# Shaping an antibody interface against a *Klebsiella* glycosyltransferase

The target was a glycosyltransferase family 2 protein from *Klebsiella pneumoniae*, or possibly one domain of it: MSDKRPLLSIIIPVFNNELYIKQTLTSVFEQIDNDVEVIIVNDGSTDNSAALIQKAIDEYQGTGDLHLLASKMLAYP

The starting binder was an antibody Fv: VH: QVQLQQPGTDLVKPGASVKLSCKASGYDSDVFSFHWVKQRPGQGLEWIGNIINYNDVINQNEKFKNKATLTVDKSSSTAYMHLSSLTSEDSAVYYCAISEYSVTYWGQGTTLTVSS VL: DIVMTQSQKFMSTSVGDRVSVTCKASQNIRNDLAWYQQKPGQSPKALIYSASNRASGVPDRFTGSGSGTDFTLTISDVQSEDLTEYFCEQQYSGPRTFGGGTKLEIK

Predicted starting complex, target first:
Amino acid sequence: MSDKRPLLSIIIPVFNNELYIKQTLTSVFEQIDNDVEVIIVNDGSTDNSAALIQKAIDEYQGTGDLHLLASKMLAYP
Amino acid sequence: QVQLQQPGTDLVKPGASVKLSCKASGYDSDVFSFHWVKQRPGQGLEWIGNIINYNDVINQNEKFKNKATLTVDKSSSTAYMHLSSLTSEDSAVYYCAISEYSVTYWGQGTTLTVSS
Amino acid sequence: DIVMTQSQKFMSTSVGDRVSVTCKASQNIRNDLAWYQQKPGQSPKALIYSASNRASGVPDRFTGSGSGTDFTLTISDVQSEDLTEYFCEQQYSGPRTFGGGTKLEIK
Repeated sequence: MSDKRPLLSIIIPVFNNELYIKQTLTSVFEQIDNDVEVIIVNDGSTDNSAALIQKAIDEYQGTGDLHLLASKMLAYP
Repeated sequence: QVQLQQPGTDLVKPGASVKLSCKASGYDSDVFSFHWVKQRPGQGLEWIGNIINYNDVINQNEKFKNKATLTVDKSSSTAYMHLSSLTSEDSAVYYCAISEYSVTYWGQGTTLTVSS
Repeated sequence: DIVMTQSQKFMSTSVGDRVSVTCKASQNIRNDLAWYQQKPGQSPKALIYSASNRASGVPDRFTGSGSGTDFTLTISDVQSEDLTEYFCEQQYSGPRTFGGGTKLEIK
């Protein structure tokens, strides 16, 4: 695994956004390259948002670095 | 378009278990969730839980954690709810529903009667 | 659990009237609220999702409004088939919870 840092980190917080999250991620994923990481933070969604995000990541064919993280509600310092 | 097929009735004895089924068709996405809802006469609707088809995540109402077990068979697009240790309090209509893009499509419900 | 309160169990109205069914959440749920119609002997039917969006095939006389804790389903030009029961549901936090229902009756 490369230890190179990205030139840009894009952070996308998500909570209960299943209506629009696919469109949002499609737009972002079409515009990034290998110098960009996208960190999608699922903030405890109760709808299909997290599953839709994971599907979009699974289908991504580009060179950007993509991550889905859960927010840590009880671990905030 | 979305169709949910549930058996119409089931009659079981107290203390037994039952496995209710819900077969889905006509959905457009491979990301949706199956929900189960209980409705007793004279009482409102109670959400039992859901299972998300894409990642098999289960969210369940704690009230039902020792009563209901949710599963899905993806190859047949069929959700199941297993109800255990049946009592008369479990006699109800049980709806399955599919939620995709925040819209919910309901099955016709299974009327479960628990009678000695 | 989030408690959803429909304070009016029964409401009287007439065909052609405007009626508003209310639903109050015990905490802020943003717009994560649905409205359902249920006729006797039938399963619920989705009317409104995300507080204000009409589900496909729902007549435009049904309007959802509100956010946060106070939500309203308004039926303009009430039809005879609308004289039935309405439930709200919050989808903000698990477990999902329903209001107790409001039955519209003929005046």

Binder residues carry the prefix H: or L: for the heavy or light chain, and target residues carry none. Numbering runs sequentially along each chain rather than following an antibody convention. All structures and binding changes described here were computed, not observed in experiments.

The site comprised a loop bearing F15, N16, E18 and L19, another bearing T46, D47 and N48, and a helix presenting A51, L52, Q54, K55 and D58. The light chain lay mainly against F15, N16 and T46, while the heavy chain covered E18, N48 and the helix. Each candidate was made from, and compared with, the parent sequence, meaning the best design up to that point.

## The light chain at F15, N16 and T46

Candidate 1, L:Q91D, was flagged as a probably looser binder than the parent sequence. L:Q91, in CDR-L3, had hydrogen-bonded to T46 through its backbone. Aspartate has the same backbone groups, so that contact did not explain the decline, and the mutant could not be placed reliably on the target. The mutation was dropped.

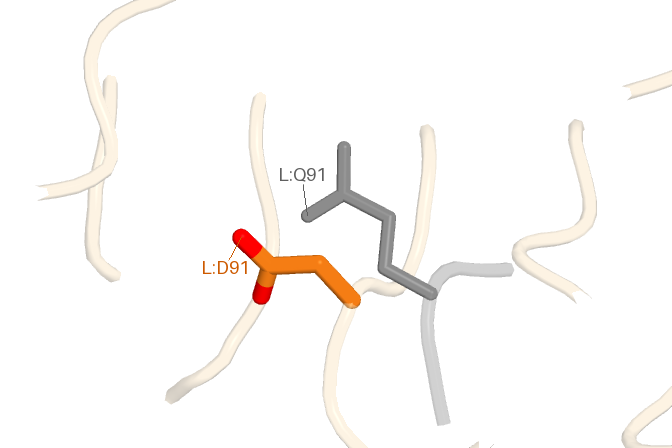
L:Q91D is shown with the old side chain gray and the new one orange; target residues, blue in these close-ups, are here too distant to be drawn. These views use one predicted model apiece and draw its polar contacts as dashes; only those that persist from model to model count as bonds in the text.

With L:Y92P in place, predicted binding fell for candidate 2. This CDR-L3 tyrosine had rested against F15 and made a backbone hydrogen bond to T46. Proline has no aromatic ring or backbone NH, and it restricts the shape of a loop. Any of these differences could have mattered, but the mutant's contacts were uncertain. Tyrosine stayed.

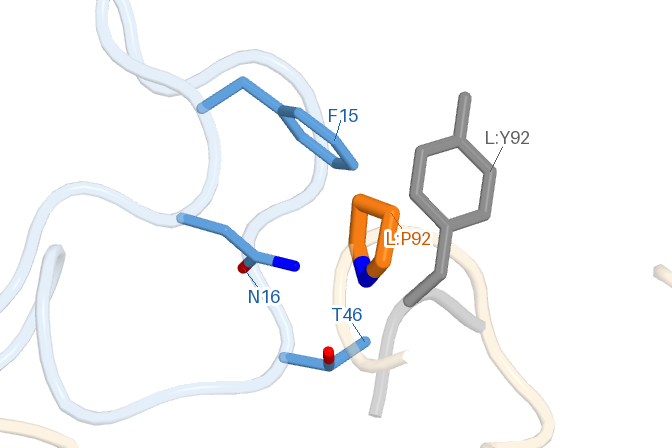
L:Y92P is shown with target residues F15, N16 and T46.

Swapped into the parent sequence, L:D32Y impaired the modelled binding of candidate 3. The CDR-L1 aspartate had hydrogen-bonded to N16. No dependable arrangement emerged for the mutant, though a bulky ring would plausibly struggle to reproduce the bond of a short polar side chain. The starting design remained the parent sequence.

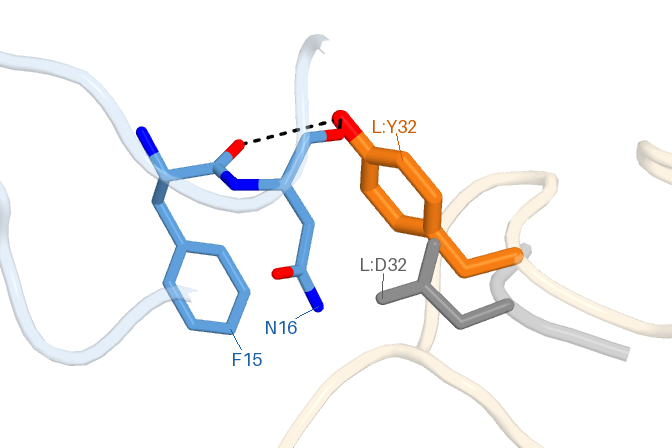
L:D32Y is shown with target residues F15 and N16.

Our model suggested that L:G94N, candidate 4, enhanced recognition of the target. Glycine at this CDR-L3 position had only grazed T46, whereas asparagine packed against it. The backbone of nearby L:Q91 also gained a hydrogen bond to N16. The added side chain probably filled unused space and helped seat the loop. This candidate became the parent sequence.

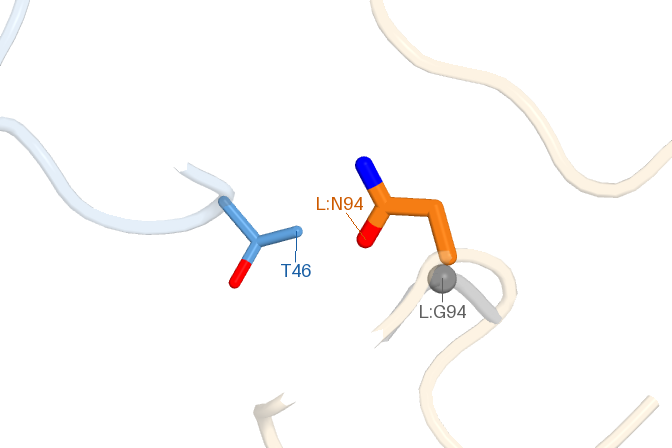
L:G94N is shown with target residue T46.

## The heavy chain along the target helix

Candidate 5, H:Y54N, was predicted to bind far more loosely than the parent sequence. The CDR-H2 tyrosine had lain against Q54 and K55 of the helix while hydrogen-bonding to D58. Asparagine can also form hydrogen bonds, but it probably lacked the reach and broad surface needed here. Its position could not be established, and the mutation was discarded.

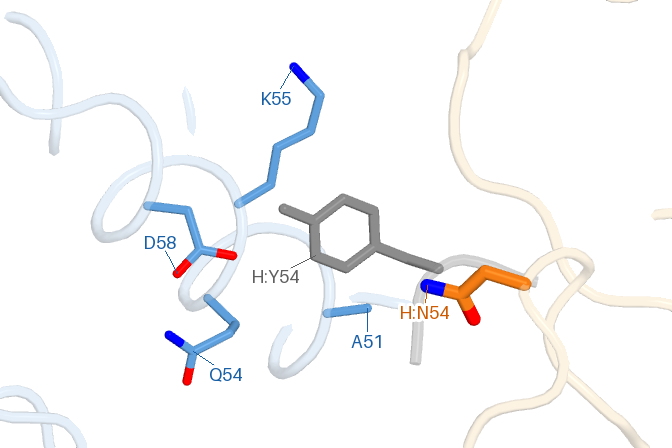
H:Y54N is overlaid on the parent sequence's pose, with target residues A51, Q54, K55 and D58.

With H:F32Y and H:Y54M in place, computed binding fell sharply for candidate 6. H:F32, in CDR-H1, had made only glancing contact with N48, while H:Y54 had engaged the helix. Methionine offers hydrophobic surface but no hydroxyl for D58. Loss of the tyrosine was the likelier cause, given candidate 5, but the mutations were not separated and the complex was too uncertain to inspect. Neither was kept.

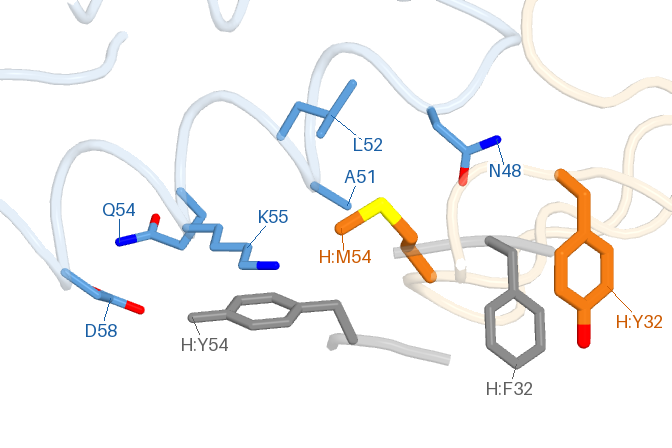
H:Y54M and H:F32Y are shown with target residues N48, A51, L52, Q54, K55 and D58.

## The target loops around E18 and N48

Introduced together in candidate 7, H:S102G and L:Q91E left predicted binding about the same. In CDR-H3, glycine preserved the serine's backbone hydrogen bond to E18 but gave up its packing against L19, and neighbouring H:Y101 lost its backbone bond to E18. L:E91 retained the backbone bonds to N16 and T46. Such bonds can survive a change of side chain, although the contacts did not reveal why glutamate was tolerated here when aspartate earlier was not. The parent sequence was unchanged.

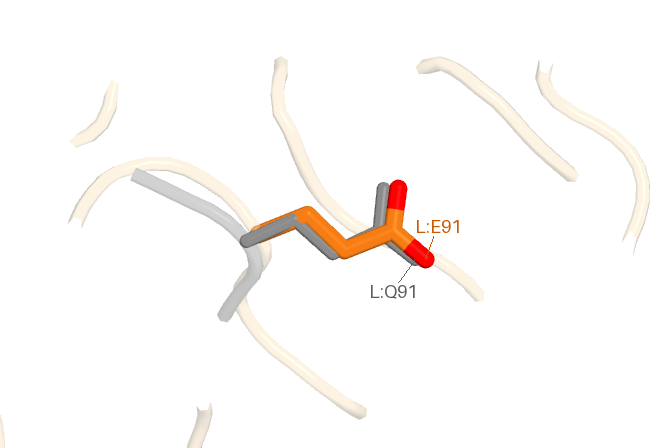
L:Q91E is shown, with no target residue near enough to be drawn.

Our model suggested that H:S33F with L:Y92E, candidate 8, greatly hindered recognition. H:S33, in CDR-H1, had hydrogen-bonded to N48, and L:Y92 had packed against F15. A phenylalanine side chain cannot supply that bond, and glutamate would bring a charge to a hydrophobic ring. Either mismatch could have contributed, and there was no trustworthy structure to consult. Both mutations were dropped.

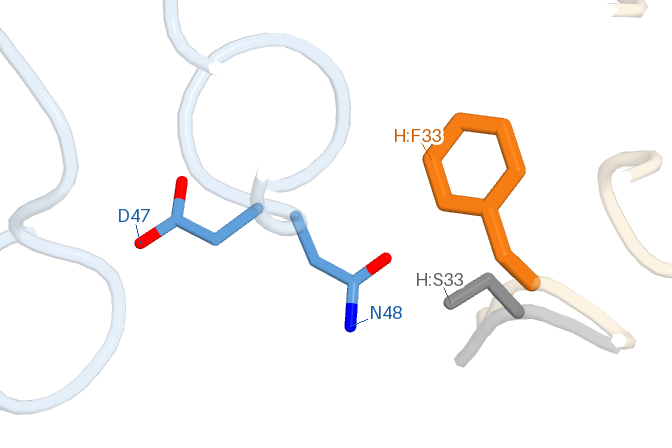
H:S33F is overlaid on the parent sequence's pose, with target residues D47 and N48.

Candidate 9, H:S33L, was flagged as probably far looser in its modelled binding. The mutant again had no reliable placement, but replacing H:S33 was now sufficient by itself for a large decline. Leucine put a branched hydrocarbon where a hydroxyl had bonded to N48, which may have crowded the target's polar loop while offering it no partner. Serine stayed.

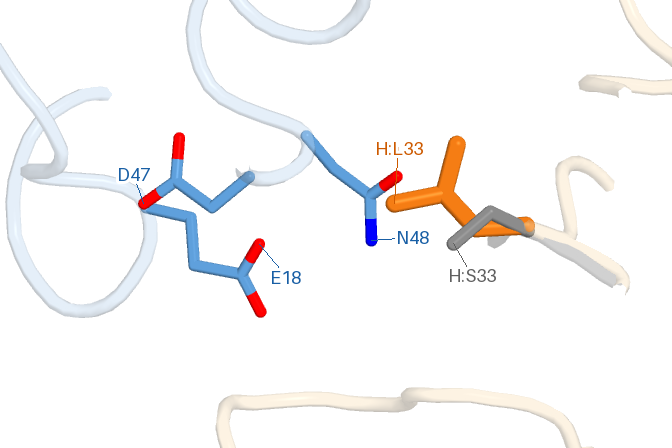
H:S33L is overlaid on the parent sequence's pose, with target residues E18, D47 and N48.

With H:S102G alone in place, predicted binding stayed roughly level for candidate 10. As in candidate 7, the residue's backbone bond to E18 survived, while its L19 packing and the bond from H:Y101 to E18 disappeared. The serine side chain therefore seemed to contribute little overall in this background. The mutation was not carried forward.

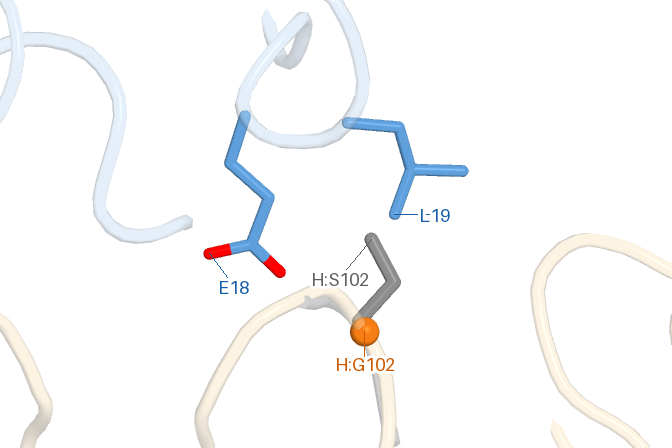
H:S102G is shown with target residues E18 and L19.

## Polar and aromatic contacts at K55, N16 and F15

Swapped into the parent sequence, H:D30N and L:N94D impaired the computed binding of candidate 11. In CDR-H1, asparagine removed a like-charge encounter with E59 but reduced the salt bridge with K55 to a hydrogen bond. L:D94 still packed against T46. Elsewhere, H:Y54 gained packing against A51, but hydrogen bonds were lost from H:S33 to N48, from L:D32 to N16 and from L:R96 to the T46 backbone. These polar losses plausibly outweighed the gains, though neither mutation could be blamed alone. The pair was discarded.

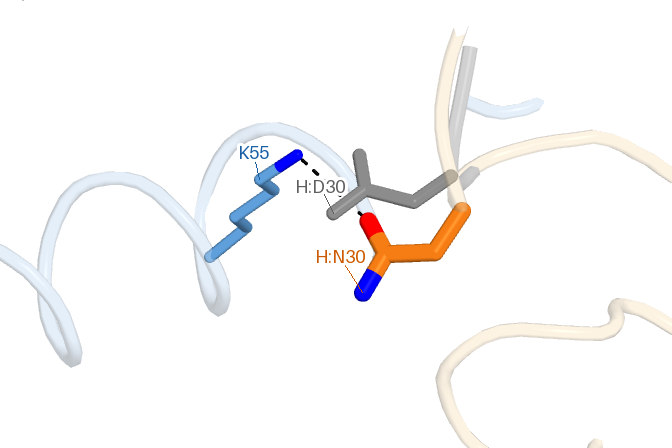
H:D30N is shown with target residue K55.

Our model suggested that H:I52Q with L:D32N, candidate 12, enhanced recognition. The CDR-H2 isoleucine had brushed N48 and A51, and glutamine made similarly faint contact with D47 and A51. L:N32 hydrogen-bonded to N16 and packed against it, just as aspartate had. H:D30 lost its packing against K55, and L:R30 lost its bond to the F15 backbone.

These contacts did not account for the improvement. A neutral amide may have been easier to bury beside N16, or glutamine may have suited the polar surroundings better than isoleucine. Both mutations entered the parent sequence, with their separate contributions unknown.

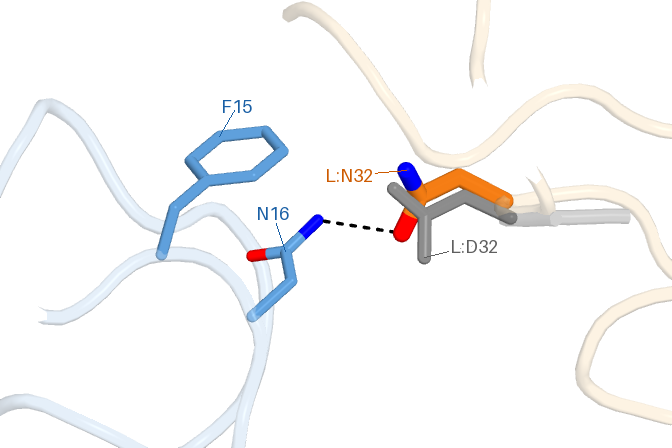
L:D32N is shown with target residues F15 and N16.

Candidate 13, L:Y92H, was predicted to be a looser binder than this new parent sequence. Histidine still lay against F15, and H:S102 even gained a hydrogen bond to E18, so the contacts offered no clear cause. The smaller, more polar ring may simply have been a poorer partner for phenylalanine. Tyrosine was retained.

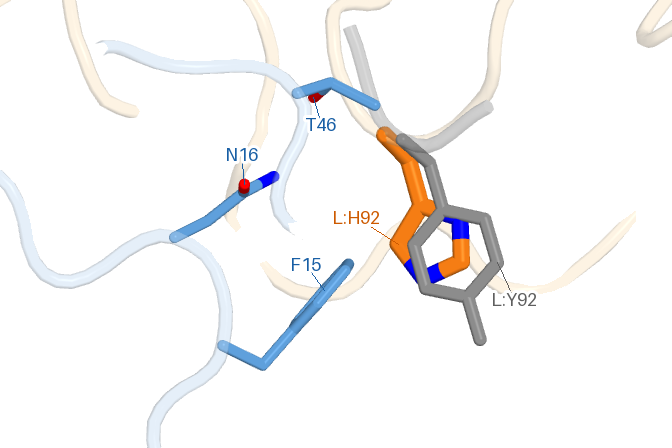
L:Y92H is shown with target residues F15, N16 and T46.

## CDR-H1 and CDR-H3 against the target loops

With H:S33Q in place, predicted binding rose for candidate 14. Where serine had bonded to N48, glutamine reached the backbone of T46 and D47 with hydrogen bonds and packed against D47. H:Q52 took over the bond to N48 and settled against A51, and H:S102 gained a bond to E18. Packing was lost between H:N55 and A51 and between L:N32 and N16.

Set beside leucine and phenylalanine, glutamine suggested that a larger residue could fit here if it was flexible and polar. The benefit may also have depended on H:Q52, which those earlier candidates lacked. H:S33Q joined the parent sequence.

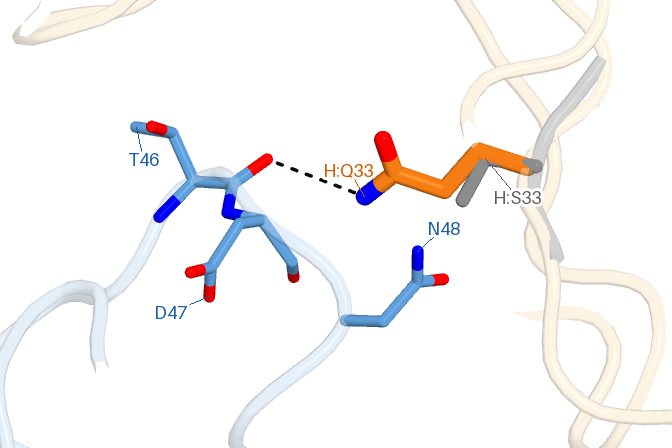
H:S33Q is shown with target residues T46, D47 and N48.

Introduced together in candidate 15, H:F32W and H:S102T impaired modelled binding. Tryptophan, despite its size, only skimmed N48, as phenylalanine had. Threonine kept the backbone bond to E18 but lost the serine's additional hydrogen bond, and it packed against E18 instead of L19. L:N94 also lost its packing against T46. Either the larger ring or the added methyl group could have shifted the fit, and neither mutation was kept.

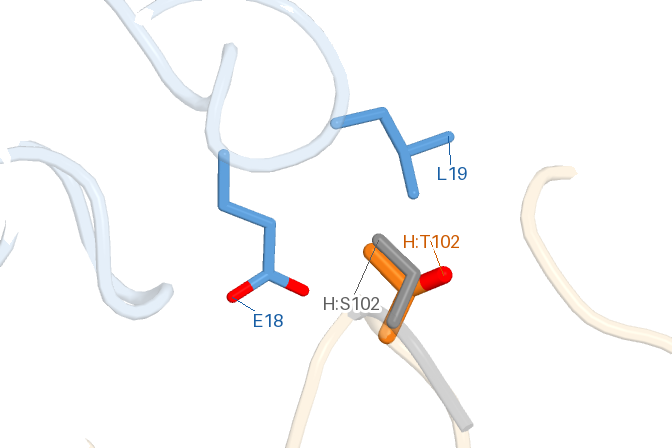
H:S102T is shown with target residues E18 and L19.

## The interface as a whole

The best design was candidate 14, which carried H:S33Q, H:I52Q, L:D32N and L:G94N. It was predicted to bind far better than the starting design, with moderate confidence in the modelled interface.

Its sequence was: VH: QVQLQQPGTDLVKPGASVKLSCKASGYDSDVFQFHWVKQRPGQGLEWIGNIQNYNDVINQNEKFKNKATLTVDKSSSTAYMHLSSLTSEDSAVYYCAISEYSVTYWGQGTTLTVSS VL: DIVMTQSQKFMSTSVGDRVSVTCKASQNIRNNLAWYQQKPGQSPKALIYSASNRASGVPDRFTGSGSGTDFTLTISDVQSEDLTEYFCEQQYSNPRTFGGGTKLEIK

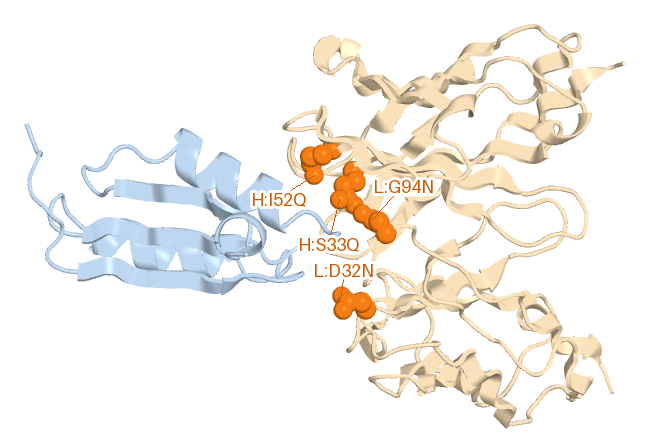
The final complex is shown with the target pale blue, the binder pale orange and the side chains that differ from the start as orange spheres.

Against this target, the predictions favored tyrosines flanking a polar centre. H:Y54 supplied a ring for Q54 and K55 and a hydrogen bond to D58, while L:Y92 covered F15. Between them, the T46 to N48 loop was best served by neutral amides: glutamine at H:33 to reach its backbone and asparagine at L:94 to pack against T46. Glutamine at H:52, facing N48, and asparagine at L:32, facing N16, were favored as a pair. An acidic residue at H:30 appeared worth keeping for K55, though that evidence also came from paired mutations.

The predictions argued against replacing either tyrosine, placing bulky hydrophobic residues at H:33, or introducing tyrosine at L:32. Positions that bonded through their backbones allowed some freedom: glycine was tolerated at H:102, as was glutamate at L:91 alongside it, but aspartate at L:91 was disfavored.